The nanobody covers a mostly helical face of a tetratricopeptide repeat protein from Actinomycetes. Aromatic side chains lie at one end of this face, and a loop carrying histidine and acidic residues lies at the other. All structures and binding outcomes here are computed, not measured, so experiments might disagree.

Target sequence: TRSYLAYWRGQAGDAAGAAAAFEQLLTDRVRVQGEDHPDTLNTRSQLAYWRGQAGDAAGAAAAYEQLLTDQVRVQGEDHPDTLNTRSQLAYWRGQAGDAAGAAAAYEQLLPDQVRVQGEDHPHTLTTRRQLAYWREKARETPRA

Starting nanobody sequence: EVQLVESGGGLVQAGGSLRLSCVASGIIISLHELAWYRQPPGNERDWVATIRGDETFYADSVKGRFTVSRDNAKNTLYLQMNSLEPEDTATYYCWDFLFLIWGQGTLVTVSS

The predicted pose of the binder on its target:
């Protein structure tokens, strides 16, 4: 219920409030359930998302990068939650100004999603659209 | 807090039908992207079907045979499985994308 309230606070436009609520929830889940528990990992994902929505795209990308390392160790590379984190990391790298890095990350993610989830999976379709978008953005900011 | 509970699994003969249910608590199911995955014995989880708003998506292996749907009044996700084949034998899981929550699974065994 705390997760749902925090999520909908963010959806109502209070991204900073959502991030603060997920930060408090994370502290409790680490203490009660430990760092590797799925609920703890999912809370880290929500916190990273809402920090990004509150304007800290670089912080969100860094948080997803750390989460990805832990999810690969705990859940494996092909787990749906791990694939979602790779997608989020790519997105927030782009939002932080690294369009080429975002495009490269989506380019690497796409064949893994096709192998694991299939061509018609909605997240595979989303990755195709994101790859096209960030490739175009990267062309708009050619070599410095 | 947020829970997904699957039911409806069992033993069924090839060619038969079965309907799986996933009852959600702690969320409003109509506002979420939800999916069915299955894990055949000794294998990894495979995506089966997804419902998001009014859109439905299916793996090639189940198109035309399986239908995902929901009943908002009962806060329940369904998977109607028709023309079942032995290859459909697996533990079926309900998954919520927004919170990355999995149900406990329900076993479906399709005999020849």
């Amino acid at each position: 219920t705390r997760s749902y309230l925090a999520y909908w606070r963010g959806q109502a436009g209070d991204a900073a409030g959502a991030a603060a609520a997920f930060e408090q929830l994370l502290t409790d889940r680490v203490r009660v359930q430990g760092e590797d528990h799925p609920d703890t990992l999912n809370t880290r994902s929500q916190l990273a998302y809402w920090r990004g929505q509150a304007g800290d795209a670089a912080g969100a990308a860094a948080a997803y990068e750390q989460l990805l390392t832990d999810q690969v160790r705990v859940q494996g590379e092909d787990h749906p939650d791990t694939l979602n984190t790779r997608s989020q990391l790519a997105y927030w790298r782009g939002q932080a100004g690294d369009a080429a890095g975002a495009a490269a990350a989506y380019e690497q993610l796409l064949p893994d999603q096709v192998r694991v989830q299939g061509e018609d999976h909605p997240h595979t379709l989303t990755t195709r659209r994101q790859l096209a978008y960030w490739r175009e953005k990267a062309r708009e900011t050619p070599r410095a | 807090e947020v829970q997904l509970v699957e039911s409806g699994g069992g033993l069924v003969q090839a060619g038969g039908s079965l309907r799986l249910s996933c009852v959600a608590s702690g969320i409003i199911i109509s506002l979420h992207e939800l999916a069915w995955y299955r894990q055949p014995p000794g294998n990894e989880r495979d995506w089966v079907a997804t419902i998001r708003g009014d859109e439905t998506f299916y793996a090639d292996s189940v198109k035309g045979r399986f239908t995902v749907s929901r009943d908002n009044a009962k806060n329940t996700l369904y998977l109607q499985m028709n023309s079942l084949e032995p290859e459909d034998t697996a533990t079926y899981y309900c998954w919520d994308f927004l919170f990355l929550i999995w149900g406990q699974g329900t076993l479906v065994t399709v005999s020849s």

Both chains are numbered sequentially from their first residue. In the starting model, binder CDR1 lies on target Y4 and W8, with E33 hydrogen-bonded to target H123. CDR3 runs across the middle: W95 and F97 meet target H123, L98 and F99 meet target Y7, and L100 meets target N42 and D81. In CDR2, T50 and F57 sit on target P122. Framework residues W47 and K63 hold the target's D120 loop, K63 through a salt bridge. This design is the first incumbent.

### Mutant 1: G26A+F57R+L98M

Bottom line on G26A+F57R+L98M: much poorer predicted binding. The incumbent stays. G26 (CDR1) lies only near target Y4, F57 (CDR2) packs against target P122, and L98 (CDR3) packs on target Y7 while its backbone bonds to Q46. The mutant has no dependable modelled pose, so its new contacts cannot be read. Replacing an aromatic ring with a charge at 57 may contribute, but the three swaps are not separated.

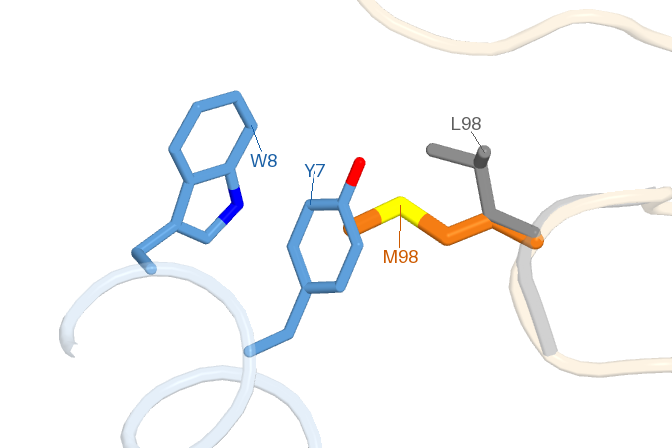
Close-up of L98M, with the old side chain in gray, the new one in orange and target residues Y7 and W8 in blue; the variant is laid onto the earlier pose. These views use one predicted model apiece and draw its polar contacts as dashes; some don't hold up in repeat predictions, and the text doesn't count them.

### Mutant 2: E33N+F99K

The binding outcome for E33N+F99K, with the incumbent as the point of comparison, is a large predicted loss. The incumbent stays. E33 (CDR1) hydrogen-bonds to target H123. F99 (CDR3) packs among target S3, Y4, Y7 and Q46, and its backbone bonds to N42. Neither replacement can be placed reliably. Lysine probably brings an unwelcome charge to the largely aromatic surroundings of 99, though E33N may share the blame.

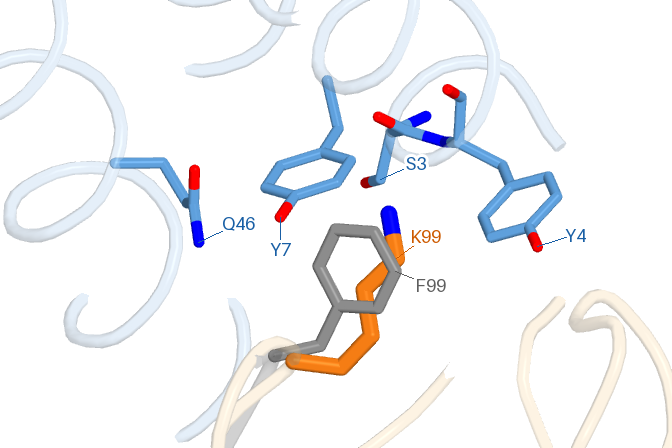
Close-up of F99K laid onto the earlier pose, with target residues S3, Y4, Y7 and Q46.

### Mutant 3: Y58K

Y58K is expected to leave binding about as it is. The incumbent stays. Y58, in CDR2, only grazes target D120, and K58 does the same. The swap turns a neutral side chain positive near an acidic residue, yet no salt bridge appears in the model. Elsewhere, binder E44 no longer sits close to the like-charged target D78, with no clear benefit.

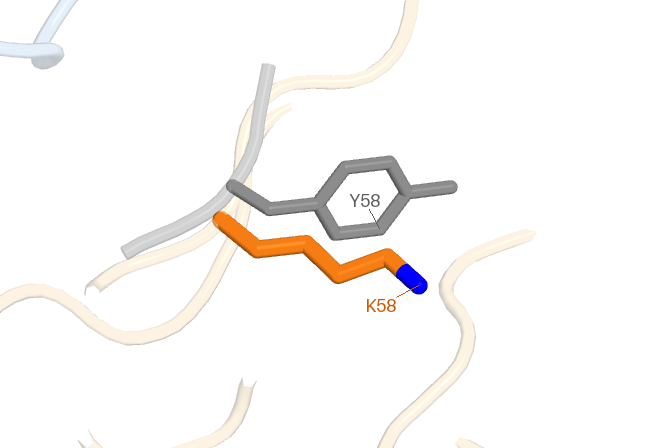
Close-up of Y58K, with no target residue near enough to be drawn.

### Mutant 4: H32W+Y58F+F97N

Bottom line on H32W+Y58F+F97N: much poorer predicted binding. The incumbent stays. H32 (CDR1) packs on target Y4 and hydrogen-bonds to it, Y58 (CDR2) lies at the edge of D120, and F97 (CDR3) packs on H123. The model offers no trustworthy pose for the mutant. Asparagine probably gives up aromatic contact at 97, but the loss cannot be assigned to one swap.

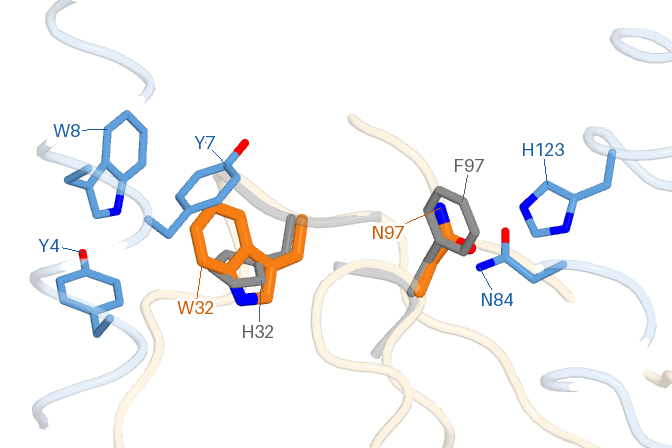
Close-up of H32W and F97N, with target residues Y4, Y7, W8, N84 and H123.

### Mutant 5: H32F+L98I+L100H

The binding outcome for H32F+L98I+L100H, with the incumbent as the point of comparison, is a predicted loss. The incumbent stays. The swaps touch H32's hydrogen bond and packing on target Y4, L98's packing on Y7, and L100's packing on N42 and D81. No replacement contact is modelled with confidence. Phenylalanine cannot keep the side-chain hydrogen bond at 32, a possible cause among three.

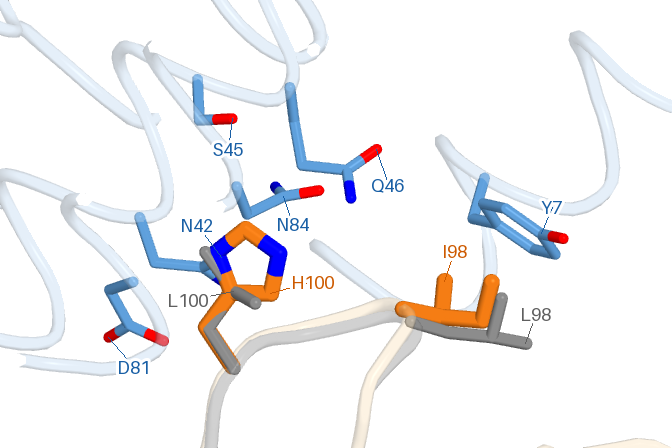
Close-up of L100H and L98I, with target residues Y7, N42, S45, Q46, D81 and N84.

### Mutant 6: F99E

F99E is expected to weaken binding strongly. The incumbent stays. This swap stands alone, so the predicted loss belongs to position 99. F99 packs on target S3, Y4, Y7 and Q46; E99 has no reliable placement there. The likely reason is that a negative charge replaces a hydrophobic ring beside two tyrosines.

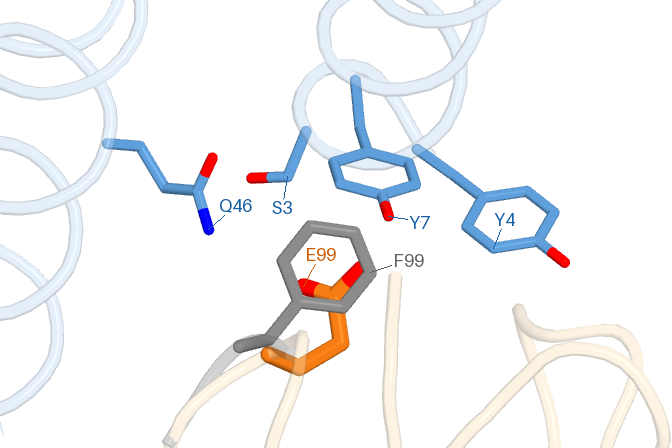
Close-up of F99E laid onto the earlier pose, with target residues S3, Y4, Y7 and Q46.

### Mutant 7: F57L

Bottom line on F57L: much poorer predicted binding. The incumbent stays. F57, in CDR2, packs on target P122, and the single swap leaves the model without a settled pose. Leucine is still hydrophobic, so greasiness alone seems insufficient here; the flat aromatic ring probably matters against the proline.

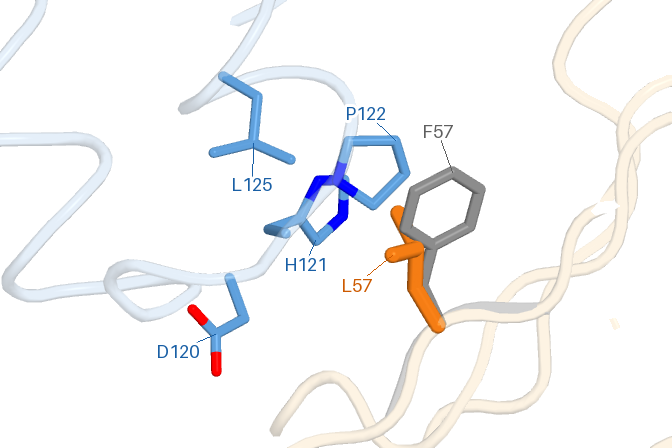
Close-up of F57L laid onto the earlier pose, with target residues D120, H121, P122 and L125.

### Mutant 8: Y58R+F99S+L100N

The binding outcome for Y58R+F99S+L100N, with the incumbent as the point of comparison, is a large predicted loss. The incumbent stays. Y58 contributes little at target D120, whereas F99 fills the site around Y4 and Y7, and L100 packs on N42 and D81. The mutant's contacts are too uncertain to describe. Serine is small and polar, so lost hydrophobic contact at 99 is a plausible cause, though not an isolated one.

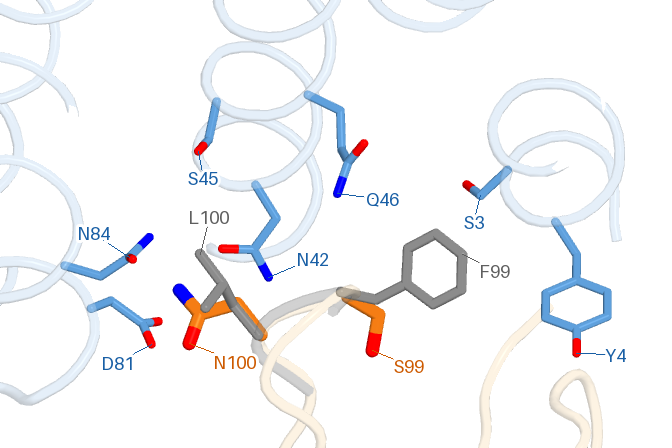
Close-up of L100N and F99S laid onto the earlier pose, with target residues S3, Y4, N42, S45, Q46, D81 and N84.

### Mutant 9: I27T+F99Y

I27T+F99Y is expected to weaken binding strongly. The incumbent stays. I27 (CDR1) packs on target Y4, and F99 (CDR3) packs on S3, Y4, Y7 and Q46. Neither new side chain has a dependable position. Both swaps add a hydroxyl to a hydrophobic contact, which may be costly, but the pair cannot be untangled.

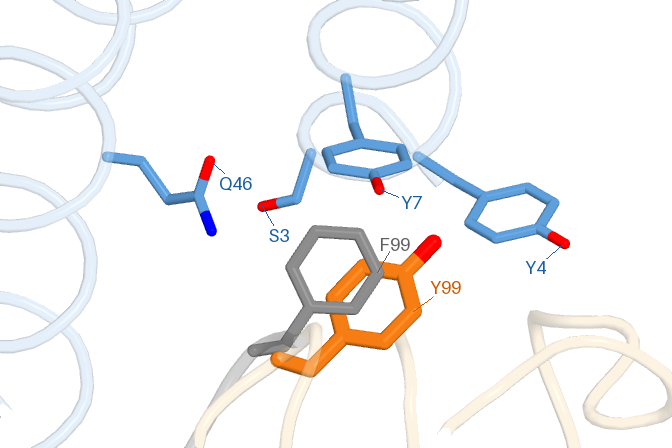
Close-up of F99Y laid onto the earlier pose, with target residues S3, Y4, Y7 and Q46.

### Mutant 10: L100P

Bottom line on L100P: poorer predicted binding. The incumbent stays. L100, in CDR3, packs on target N42 and D81, and P100 has no confidently modelled contact in its place. As the only swap, it carries the loss. Proline's rigidity may disturb the loop.

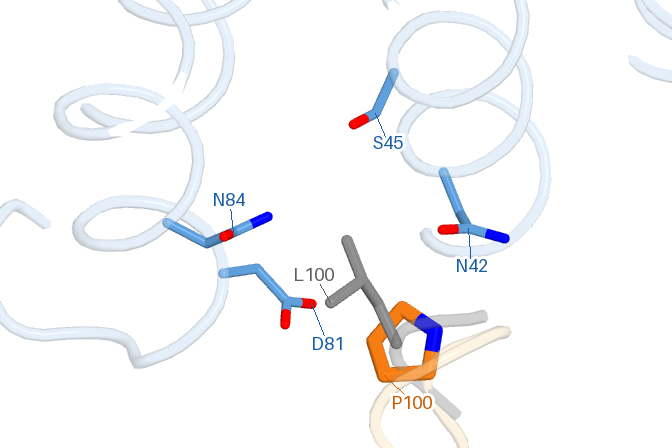
Close-up of L100P, with target residues N42, S45, D81 and N84.

### Mutant 11: I28P+F99L+L100T

The binding outcome for I28P+F99L+L100T, with the incumbent as the point of comparison, is a predicted gain. This mutant becomes the incumbent. P28 gives up I28's packing and backbone hydrogen bond at target Y4. L99 now packs on Y7 alone, with a backbone bond to Q46, and T100 only skims N42 and Q46. Nearby, V2 gains packing on Y4, and I27 on Y7 and W8, while E1, L31 and H32 each lose a contact. Leucine keeps 99 hydrophobic, which probably helps, but the contacts do not show which swap drives the gain.

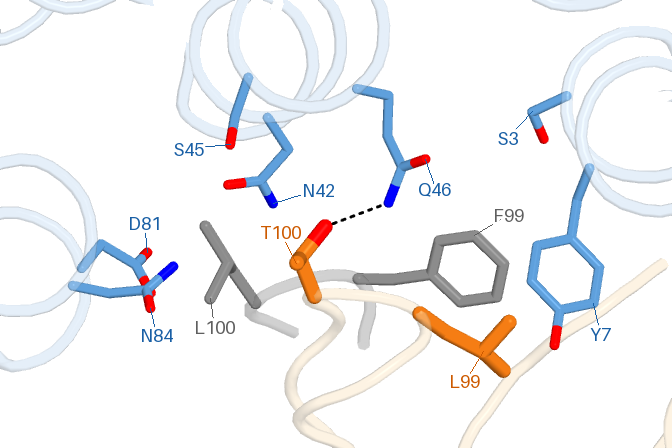
Close-up of F99L and L100T, with target residues S3, Y7, N42, S45, Q46, D81 and N84.

### Mutant 12: I27V

I27V is expected to improve binding strongly. This mutant becomes the incumbent. V27 keeps packing on target W8 but loses I27's contact with Y7. Around it, E1 gains a hydrogen bond to T1, V2 packs on Y7, and H32 hydrogen-bonds to Q11, while L98 leaves Y7. The smaller side chain may let its neighbours settle better; its own contacts do not explain the gain.

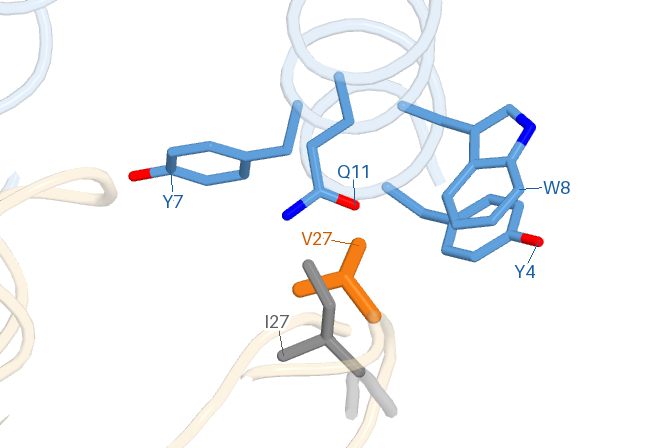
Close-up of I27V, with target residues Y4, Y7, W8 and Q11.

### Mutant 13: G26W+Y58R+T100Y

Bottom line on G26W+Y58R+T100Y: much poorer predicted binding. The incumbent stays. G26 sits lightly by target Y4, and Y58 by D120. T100 now does more, with a backbone hydrogen bond to N42 and another bond to Q46. None of the new side chains is placed reliably. Two of the swaps add large aromatic groups, so crowding is possible, but no single swap is shown to be responsible.

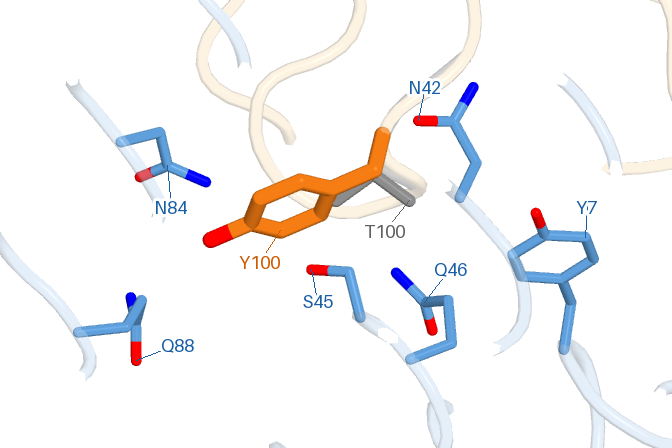
Close-up of T100Y laid onto the earlier pose, with target residues Y7, N42, S45, Q46, N84 and Q88.

### Mutant 14: F57P+Y58K+W95K

The binding outcome for F57P+Y58K+W95K, with the incumbent as the point of comparison, is a large predicted loss. The incumbent stays. F57 packs on target P122 and W95 (CDR3) on H123, while Y58 merely brushes D120. The replacements yield no firm pose. Losing the ring at 57 is a likely contributor, in line with F57L, but W95K may matter too.

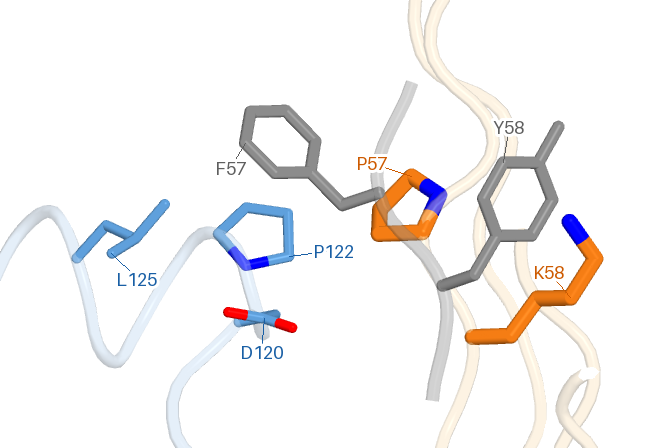
Close-up of F57P and Y58K, with target residues D120, P122 and L125.

### Mutant 15: W95M+F97W

W95M+F97W is expected to improve binding. This mutant becomes the incumbent. In CDR3, M95 gives up W95's packing on target H123 and only approaches D81. W97 keeps F97's packing on N84 and H123 and adds P80. The larger aromatic surface at 97 probably helps, though the two swaps are not tested apart.

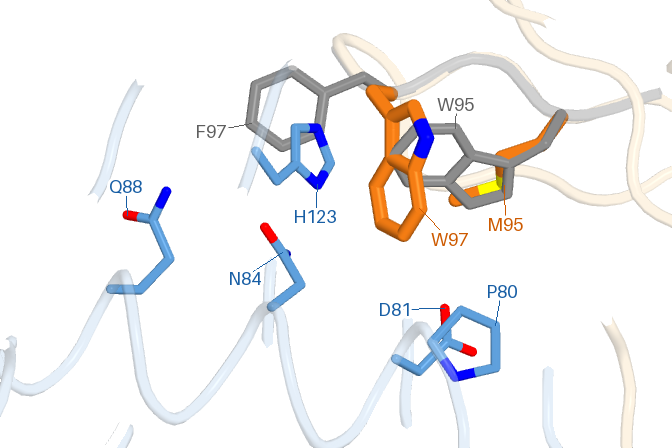
Close-up of F97W and W95M, with target residues P80, D81, N84, Q88 and H123.

### Mutant 16: V27I+P28Y+E33W

Bottom line on V27I+P28Y+E33W: much poorer predicted binding. The incumbent stays. V27 and P28 both pack on target W8, and E33 hydrogen-bonds to H123. The model cannot settle the mutant's CDR1 contacts. Tryptophan cannot replace glutamate's negative charge at 33, one possible reason among the three swaps.

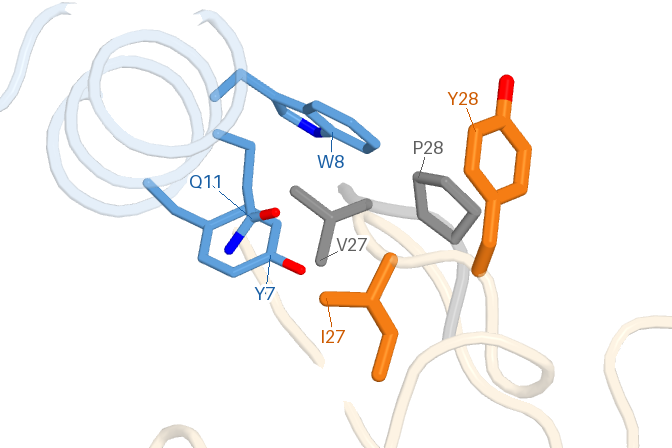
Close-up of V27I and P28Y, with target residues Y7, W8 and Q11.

### Mutant 17: V27I+L31G+R52V

The binding outcome for V27I+L31G+R52V, with the incumbent as the point of comparison, is a predicted gain. This mutant becomes the incumbent. I27 packs on target Y7, W8 and Q11, where V27 reached only W8. L31 (CDR1) has no steady contact before or after. R52 (CDR2) sits near the like-charged target R129, and V52 removes that positive charge. Wider packing and less repulsion may both help, but their shares are unknown.

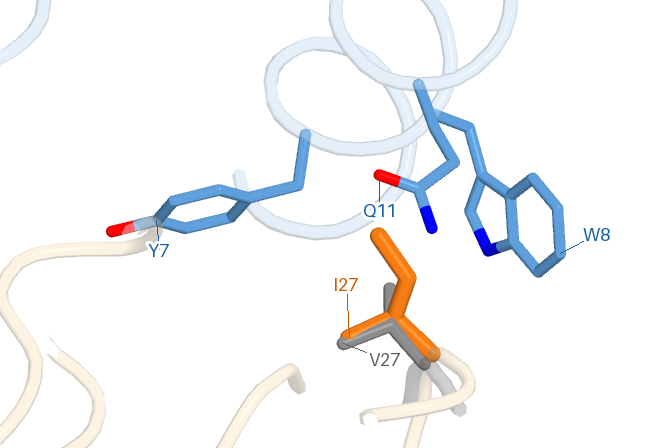
Close-up of V27I, with target residues Y7, W8 and Q11.

### The final design

The last incumbent is the best design overall, with predicted binding far better than the start. It carries I28P, L31G, R52V, W95M, F97W, F99L and L100T; position 27 is isoleucine again.

Final nanobody sequence: EVQLVESGGGLVQAGGSLRLSCVASGIPISGHELAWYRQPPGNERDWVATIVGDETFYADSVKGRFTVSRDNAKNTLYLQMNSLEPEDTATYYCMDWLLTIWGQGTLVTVSS

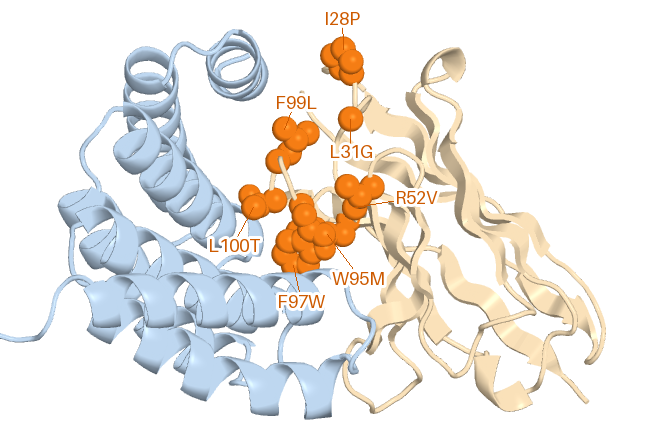
The whole final complex, with the target in pale blue, the binder in pale orange and the side chains that differ from the start as orange spheres.

### What this target wants from a binder

The predictions favor a hydrophobic side chain at 99, against target Y7. Glutamate alone is strongly unfavorable there, and lysine, serine and tyrosine appear only in losing combinations. Leucine is part of a winning one. At 57, they favor keeping phenylalanine on target P122: leucine alone fails, and arginine and proline occur only in losing sets.

Position 97 suits a broad aromatic across target P80, N84 and H123, although tryptophan's benefit is not separated from W95M. Position 27 suits a compact hydrophobic side chain near target W8. Valine wins alone in one background and isoleucine returns in a later winning set, so the choice depends on its surroundings. At 100, threonine bonds to target N42 and Q46 in the final model, while proline alone is unfavorable in the starting design.

E33 is worth keeping for its hydrogen bond to target H123, as is K63 for its salt bridge with D120; the first was changed only alongside other swaps, and the second never. Position 58 has little influence, at least for lysine in the starting design. The main things to avoid are charge at 99, loss of the ring at 57 and, more tentatively, positive charge at 52 near target R129.